Biochemist: What surface does this nanobody cover on its target, a tetratricopeptide repeat-containing protein from Aeromonas?

The target: MASRFWKRQTRLGNRRFALGDHAGALTCYQQALWSAEQQVMIWPEPDEAVAALVVTYHNLADLLLCLSLPERAAEHLCSAQQRLLTLLGDPQQPSRLKEAALSHLSCCRVELLRFLKEQGPNPAVEQALCQGCPFHPTLH

The starting nanobody: QVQLVESGGALVQPGGSLRLSCAASGFSVFFAKMRWYRQAPGKEREWVAGMRFSSGVTSYEDSVKGRFTISRDDARNTVYLQMNSLKPEDTAVYYCNVLFMRDYWGQGTQVTVSS

In silico complex, binder last:
Amino acid sequence: MASRFWKRQTRLGNRRFALGDHAGALTCYQQALWSAEQQVMIWPEPDEAVAALVVTYHNLADLLLCLSLPERAAEHLCSAQQRLLTLLGDPQQPSRLKEAALSHLSCCRVELLRFLKEQGPNPAVEQALCQGCPFHPTLH
Amino acid sequence: QVQLVESGGALVQPGGSLRLSCAASGFSVFFAKMRWYRQAPGKEREWVAGMRFSSGVTSYEDSVKGRFTISRDDARNTVYLQMNSLKPEDTAVYYCNVLFMRDYWGQGTQVTVSS
């Protein structure tokens, strides 16, 4: 049930994006984000629950880049990573959900690196890359 | 277990066309960033085309723009690379790459463009 609404709004957003209906696409992705956030604790598969959050933030970033709003796109890319870090740091979250969040950090890192390559330097993105690397705390 | 299996590589003449397939198992391509890379003998692996997550935004290396098209079929859990107007410099092993939780690679499929 919950995953069906998220997928429907995501597919509709994608279709509107492809047709140049950017305002309609934005609305659909915002509804998809709300859905993913409301359902993160009850989605049957934790990996899909986290993927839905990350994918939706990244879809919003892609749309904003198409609209020539790179600072707003960067905010969404950073928010995707921050959302996962918040899940990982919350002792009240189930272990399976925290494991899924940890597993998706590399996806967030890849998109932050791509942003720097394609859009140039951005202090917020650079700061996010330092914070989102839990496997390299001793690297200098 | 994530697996990627490329197919469709062949020998073709210059100006010909091929369609490469990358069948995925162990995850849904709907949640993943899909890419194609190629590696010619003695050269480094180079990026060719990418498709972002569910948004479907595509991007291409400059030398293949207008000739190559990346696409996917969610029902078959498969990604494609349509290659038109093939040139001898397109000769390479073509690899499918998926980013879901980490990078996964297929075994590659050989494309040879020769008269």

Structural biologist: A helical face, running from Trp6 past Asp62 to Cys107 and Arg114. Both chains are numbered sequentially, with no antibody scheme. All structures and outcomes here are computed predictions, not measurements.

Biochemist: Taking the starting nanobody as the template, is the interaction likely to be reinforced by p.Phe30Asp + p.Arg102Phe?

Structural biologist: No, likely undermined. Phe30 in CDR1 rests against target Trp6, Thr10 and Arg11, while Arg102 in CDR3 only grazes target Ser106. The variant has no reliable pose, so lost aromatic packing is only a suspect.

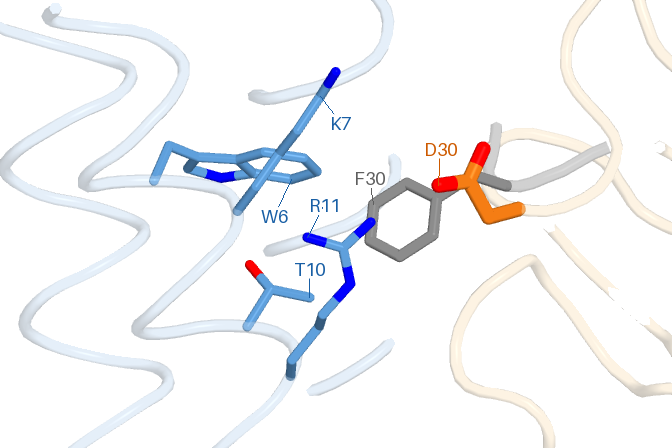
The p.Phe30Asp variant overlaid on the template's pose near target Trp6, Thr10 and Arg11, with the old side chain gray, the new orange and target residues blue. The close-ups each come from a single predicted structure, whose polar contacts are dashed; the discussion ignores those that don't recur across predictions.

Biochemist: With p.Phe53Ile + p.Phe100Gln, would binding suffer?

Structural biologist: Yes, it is predicted to. Phe53 in CDR2 contacts target Val55, His58 and Glu111; Phe100 in CDR3 brushes target Ala51, His104 and Cys107. Both rings go, and the placement becomes uncertain.

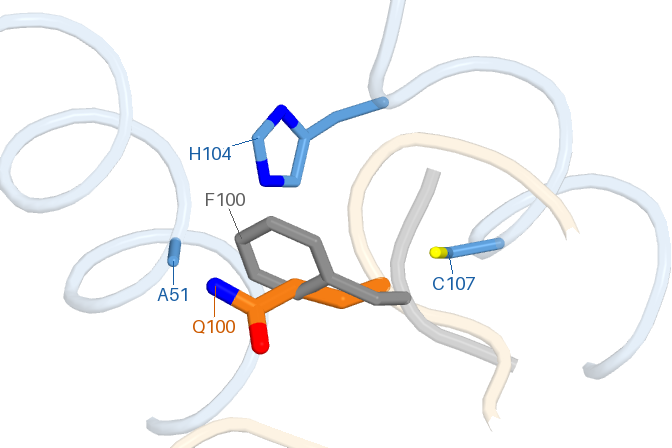
Binder p.Phe100Gln near target Ala51, His104 and Cys107.

Biochemist: Is p.Met101Ser worth making?

Structural biologist: Probably, yes. A gain in binding is predicted, and this becomes the template. Met101 lies against target Ser103 and His104, its backbone hydrogen-bonding to target Ser106. Serine makes only glancing contacts, which don't explain the gain; perhaps a smaller side chain lets CDR3 settle.

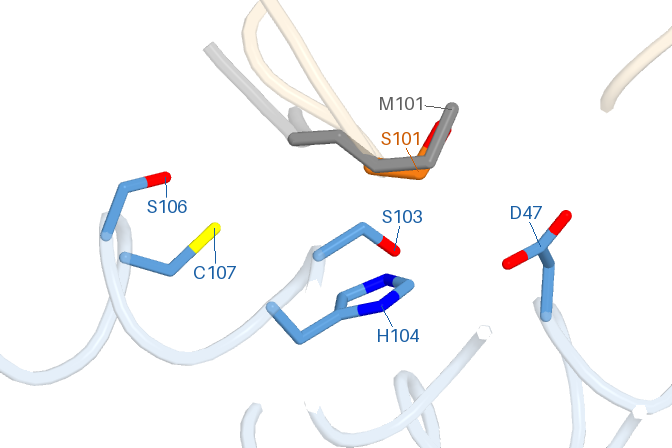
Binder p.Met101Ser near target Ser103, His104 and Ser106.

Biochemist: Is p.Arg52Ser + p.Ser101Phe likely to strengthen the interaction?

Structural biologist: No, it is likely much weakened, with no dependable pose. Arg52 in CDR2 forms salt bridges with target Asp62 and Glu111, which serine cannot replace. Added bulk at binder position 101 could also contribute.

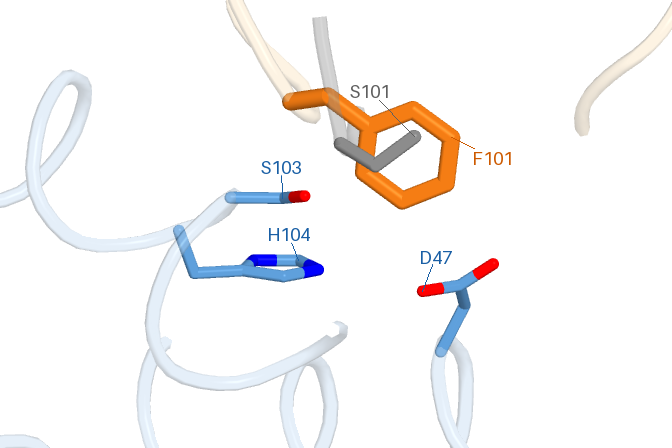
Binder p.Ser101Phe near target Asp47, Ser103 and His104.

Biochemist: Would binding suffer with p.Ser55Asp?

Structural biologist: No, it is expected to hold steady, and the template stays. Ser55 in CDR2 hydrogen-bonds to target Asn59 and Asp62. Aspartate keeps no stable contact, and binder Ser54 loses its hydrogen bonds too. New packing by binder Phe53 and Ser101 may compensate.

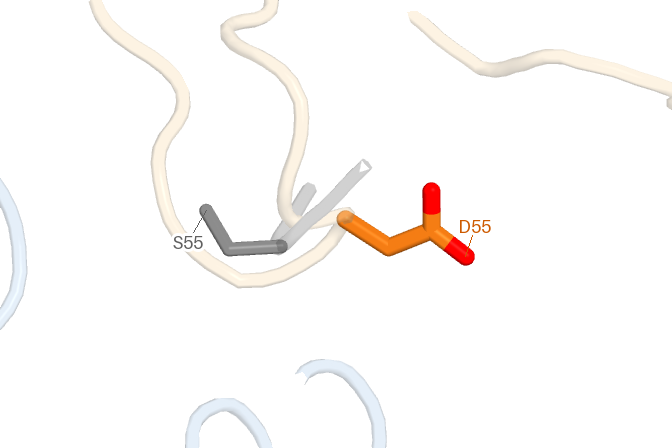
Binder p.Ser55Asp, with the template overlaid on the new pose and no target residue close enough to draw.

Biochemist: What about p.Phe31Gly + p.Ser59Glu? Worth it?

Structural biologist: Probably not; binding is predicted to fall sharply, with no convincing pose. Phe31 in CDR1 nestles among target Trp6, Trp43, Glu48, Ala51 and Ala52, whereas Ser59 in CDR2 just brushes target Arg114. Emptying that largely nonpolar site seems the likelier cause.

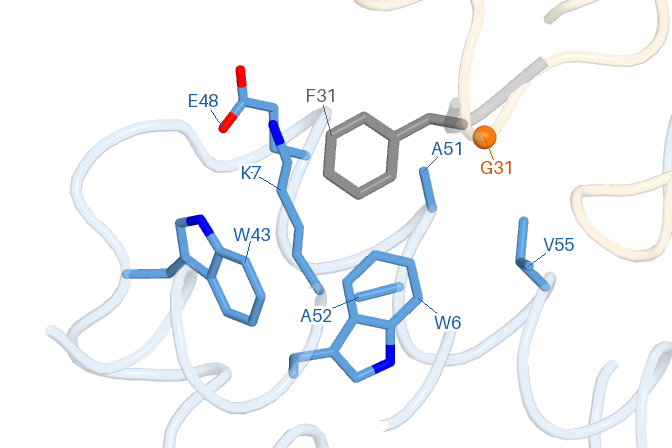
Binder p.Phe31Gly near target Trp6, Trp43, Glu48 and Ala51.

Biochemist: Might p.Arg52Tyr + p.Phe100Leu reinforce the interaction?

Structural biologist: No, it is likely badly undermined. Tyrosine lacks the charge for binder Arg52's salt bridges, and leucine removes a ring that, in this template, lies against target Asp47 and Ala51. No trustworthy pose emerges to separate the effects.

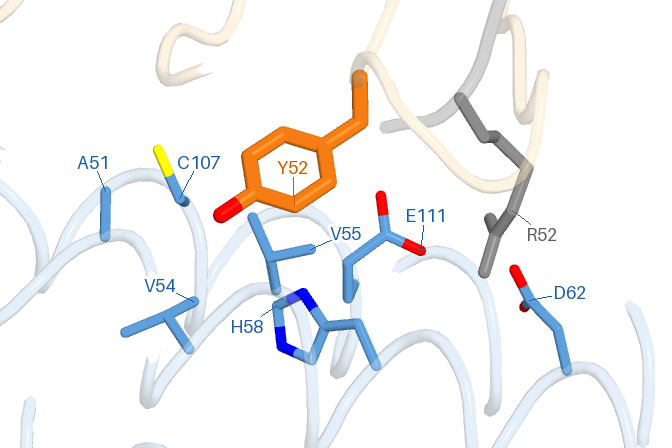
Binder p.Arg52Tyr near target His58, Asp62 and Glu111.

Biochemist: If p.Ser59Asp + p.Phe100Tyr were made, would binding suffer?

Structural biologist: No, predicted binding improves, and both mutations join the template. Tyr100 keeps the ring's packing and adds a hydrogen bond to target Asp47. Binder Ser101 gains a backbone bond to target Cys107, though binder Ser55 loses its bonds. Binder Asp59 has no lasting contact, so the new hydroxyl is a plausible, unproven explanation.

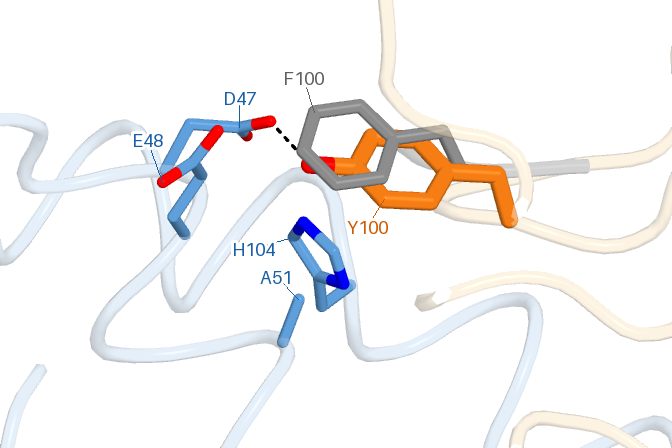
Binder p.Phe100Tyr near target Asp47, Ala51 and His104.

Biochemist: Is p.Phe30Gly + p.Tyr100Ile worth trying?

Structural biologist: Probably not; a large loss of binding is predicted. Gly30 gives up the packing around target Trp6, and Ile100 only skims target His104. The pose shifts, with binder Phe31 leaving target Ala51 and Ala52 for Thr10 and Arg11. The lost rings may act as anchors.

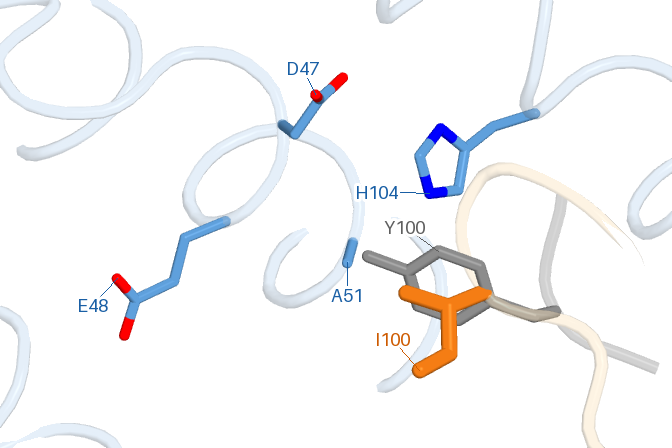
Binder p.Tyr100Ile near target Asp47, Ala51 and His104.

Biochemist: Is the interaction likely to be reinforced by p.Phe31Trp + p.Tyr100Pro?

Structural biologist: No, likely severely undermined, leaving no credible pose. Tryptophan may overfill binder Phe31's site, while proline removes Tyr100's ring and hydroxyl and constrains the CDR3 backbone.

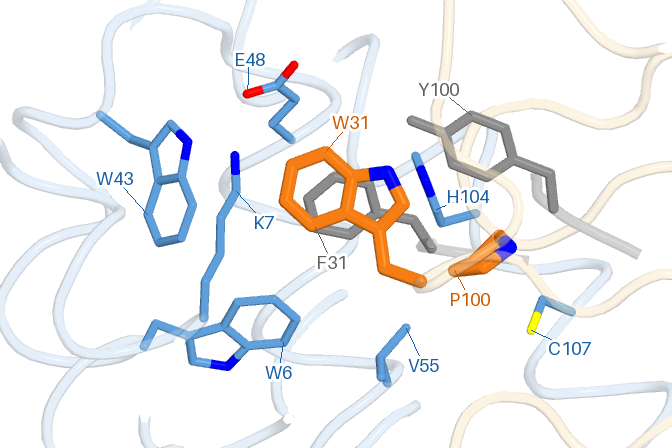
Binder p.Phe31Trp + p.Tyr100Pro near target Trp6, Trp43, His104 and Cys107.

Biochemist: Would p.Phe30Ala + p.Ser101Asn hurt binding?

Structural biologist: Yes, modelled binding drops. Ala30 loses the patch around target Trp6. Asn101 still meets target Ser103 and His104, but the backbone bond to Cys107 goes, as does binder Tyr100's bond to target Asp47. Binder Ser55's restored bonds apparently don't compensate.

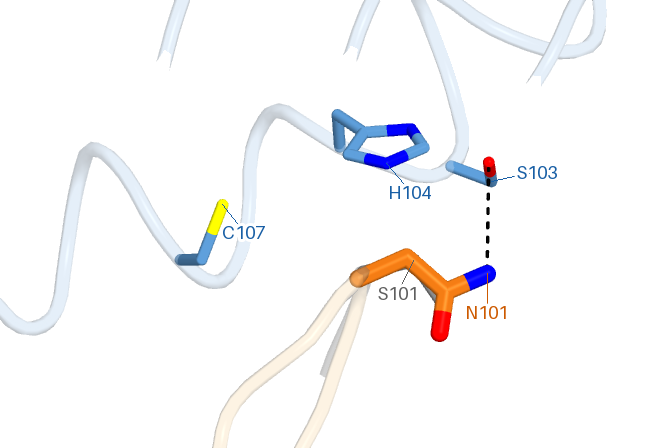
Binder p.Ser101Asn near target Ser103, His104 and Cys107.

Biochemist: And p.Ser54Lys + p.Tyr100Arg, worth it?

Structural biologist: Probably not; predicted binding falls steeply, and the pose is unresolved. Ser54 in CDR2 has a backbone hydrogen bond to target Asn14, where lysine may be too long. Arginine could in principle pair with target Asp47, but it sacrifices binder Tyr100's ring.

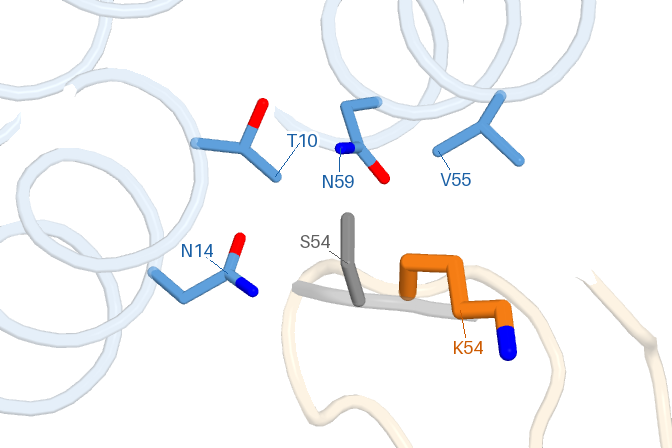
Binder p.Ser54Lys near target Thr10, Asn14 and Asn59.

Biochemist: Could p.Arg52His + p.Tyr100Phe strengthen the interaction?

Structural biologist: No, it is likely weakened. His52 hydrogen-bonds to target Asp62 and Arg114 but loses the salt bridge. Phe100 retains the packing without the bond to target Asp47. Either loss could matter.

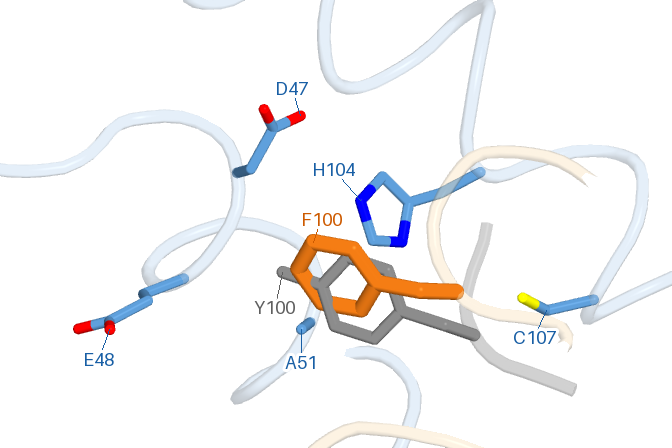
Binder p.Tyr100Phe near target Asp47, Ala51 and His104.

Biochemist: Would binding suffer with p.Met34Val + p.Ser55Asn?

Structural biologist: No, it is predicted to improve, and the template takes both. Ser55 has only faint contacts in the preceding template; Asn55 reaches target Phe17 and hydrogen-bonds to target Asn59 and Asp62. Unlike aspartate, its neutral amide can donate a bond to a carboxylate. Position 34 in CDR1 has no steady contact either way, but could help indirectly.

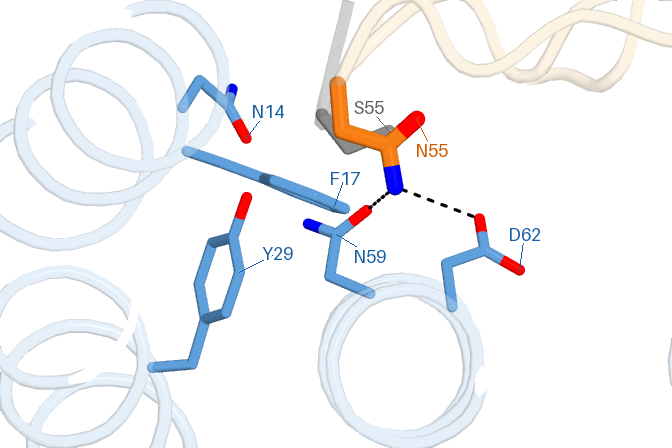
Binder p.Ser55Asn near target Phe17, Asn59 and Asp62.

Biochemist: Is p.Asp59Ser + p.Tyr100Phe worth making?

Structural biologist: Probably not; binding is predicted to fall. Ser59 removes a negative charge near target Glu118, which ought to help, but Phe100 again lacks the bond to target Asp47, and binder Asn55 leaves target Phe17. That points toward the hydroxyl without isolating it.

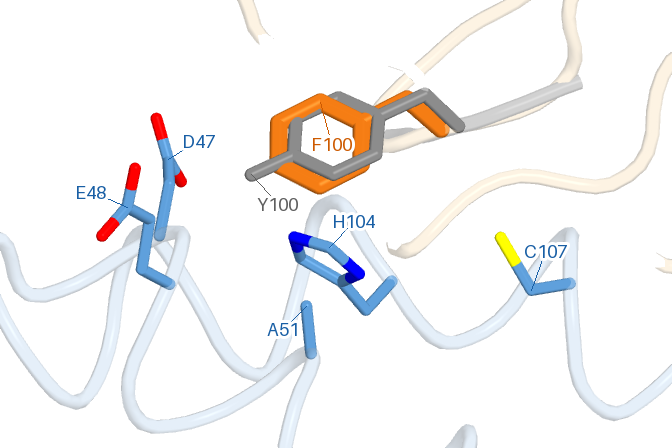
Binder p.Tyr100Phe beside target Asp47, Glu48, Ala51 and His104.

Biochemist: Is p.Ser101Phe alone likely to reinforce the interaction?

Structural biologist: No, likely greatly undermined. Phe101 keeps serine's contacts with target Ser103 and His104 and adds Asp47, but binder Tyr100 loses its hold on target Asp47 and His104. The new ring seems to crowd out its neighbor.

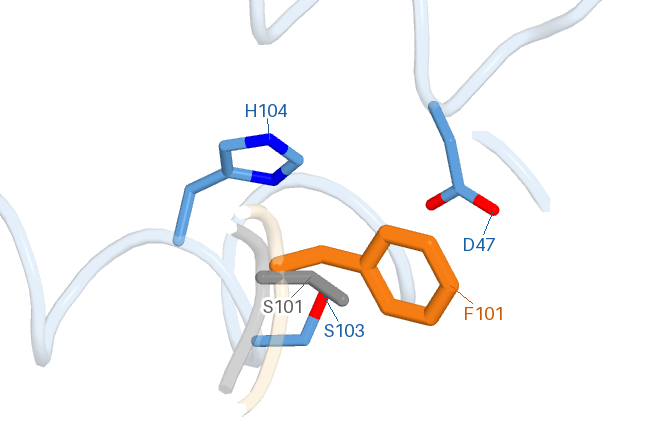
Binder p.Ser101Phe beside target Asp47, Ser103 and His104.

Biochemist: Which design comes out best?

Structural biologist: The template carrying p.Met34Val + p.Ser55Asn + p.Ser59Asp + p.Phe100Tyr + p.Met101Ser. It is predicted to bind far better than the start, with a confidently modelled interface.

Its sequence: QVQLVESGGALVQPGGSLRLSCAASGFSVFFAKVRWYRQAPGKEREWVAGMRFSNGVTDYEDSVKGRFTISRDDARNTVYLQMNSLKPEDTAVYYCNVLYSRDYWGQGTQVTVSS

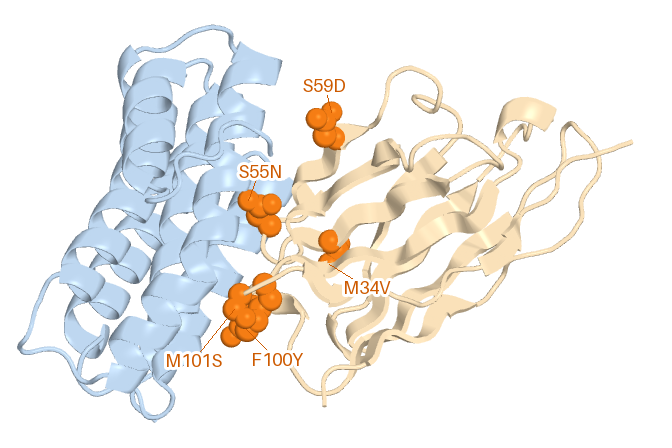
The final complex, with the target pale blue, the binder pale orange and side chains that differ from the start as orange spheres.

Biochemist: So what does this target want from a binder?

Structural biologist: The predictions favor phenylalanines at binder positions 30 and 31 against target Trp6, and tyrosine at 100 bonding to target Asp47, with a small serine beside it at 101. In CDR2, they favor arginine at 52 for target Asp62 and Glu111, and neutral polar residues at 54 and 55 for target Asn14, Asn59 and Asp62. Binder Lys33 pairs with target Glu111, and binder Leu99 covers target Cys107 and Val110, though neither is varied.

They disfavor a bulky ring at binder position 101 and, less certainly because those mutations come in pairs, stripping the interface's aromatic rings or Arg52's charge.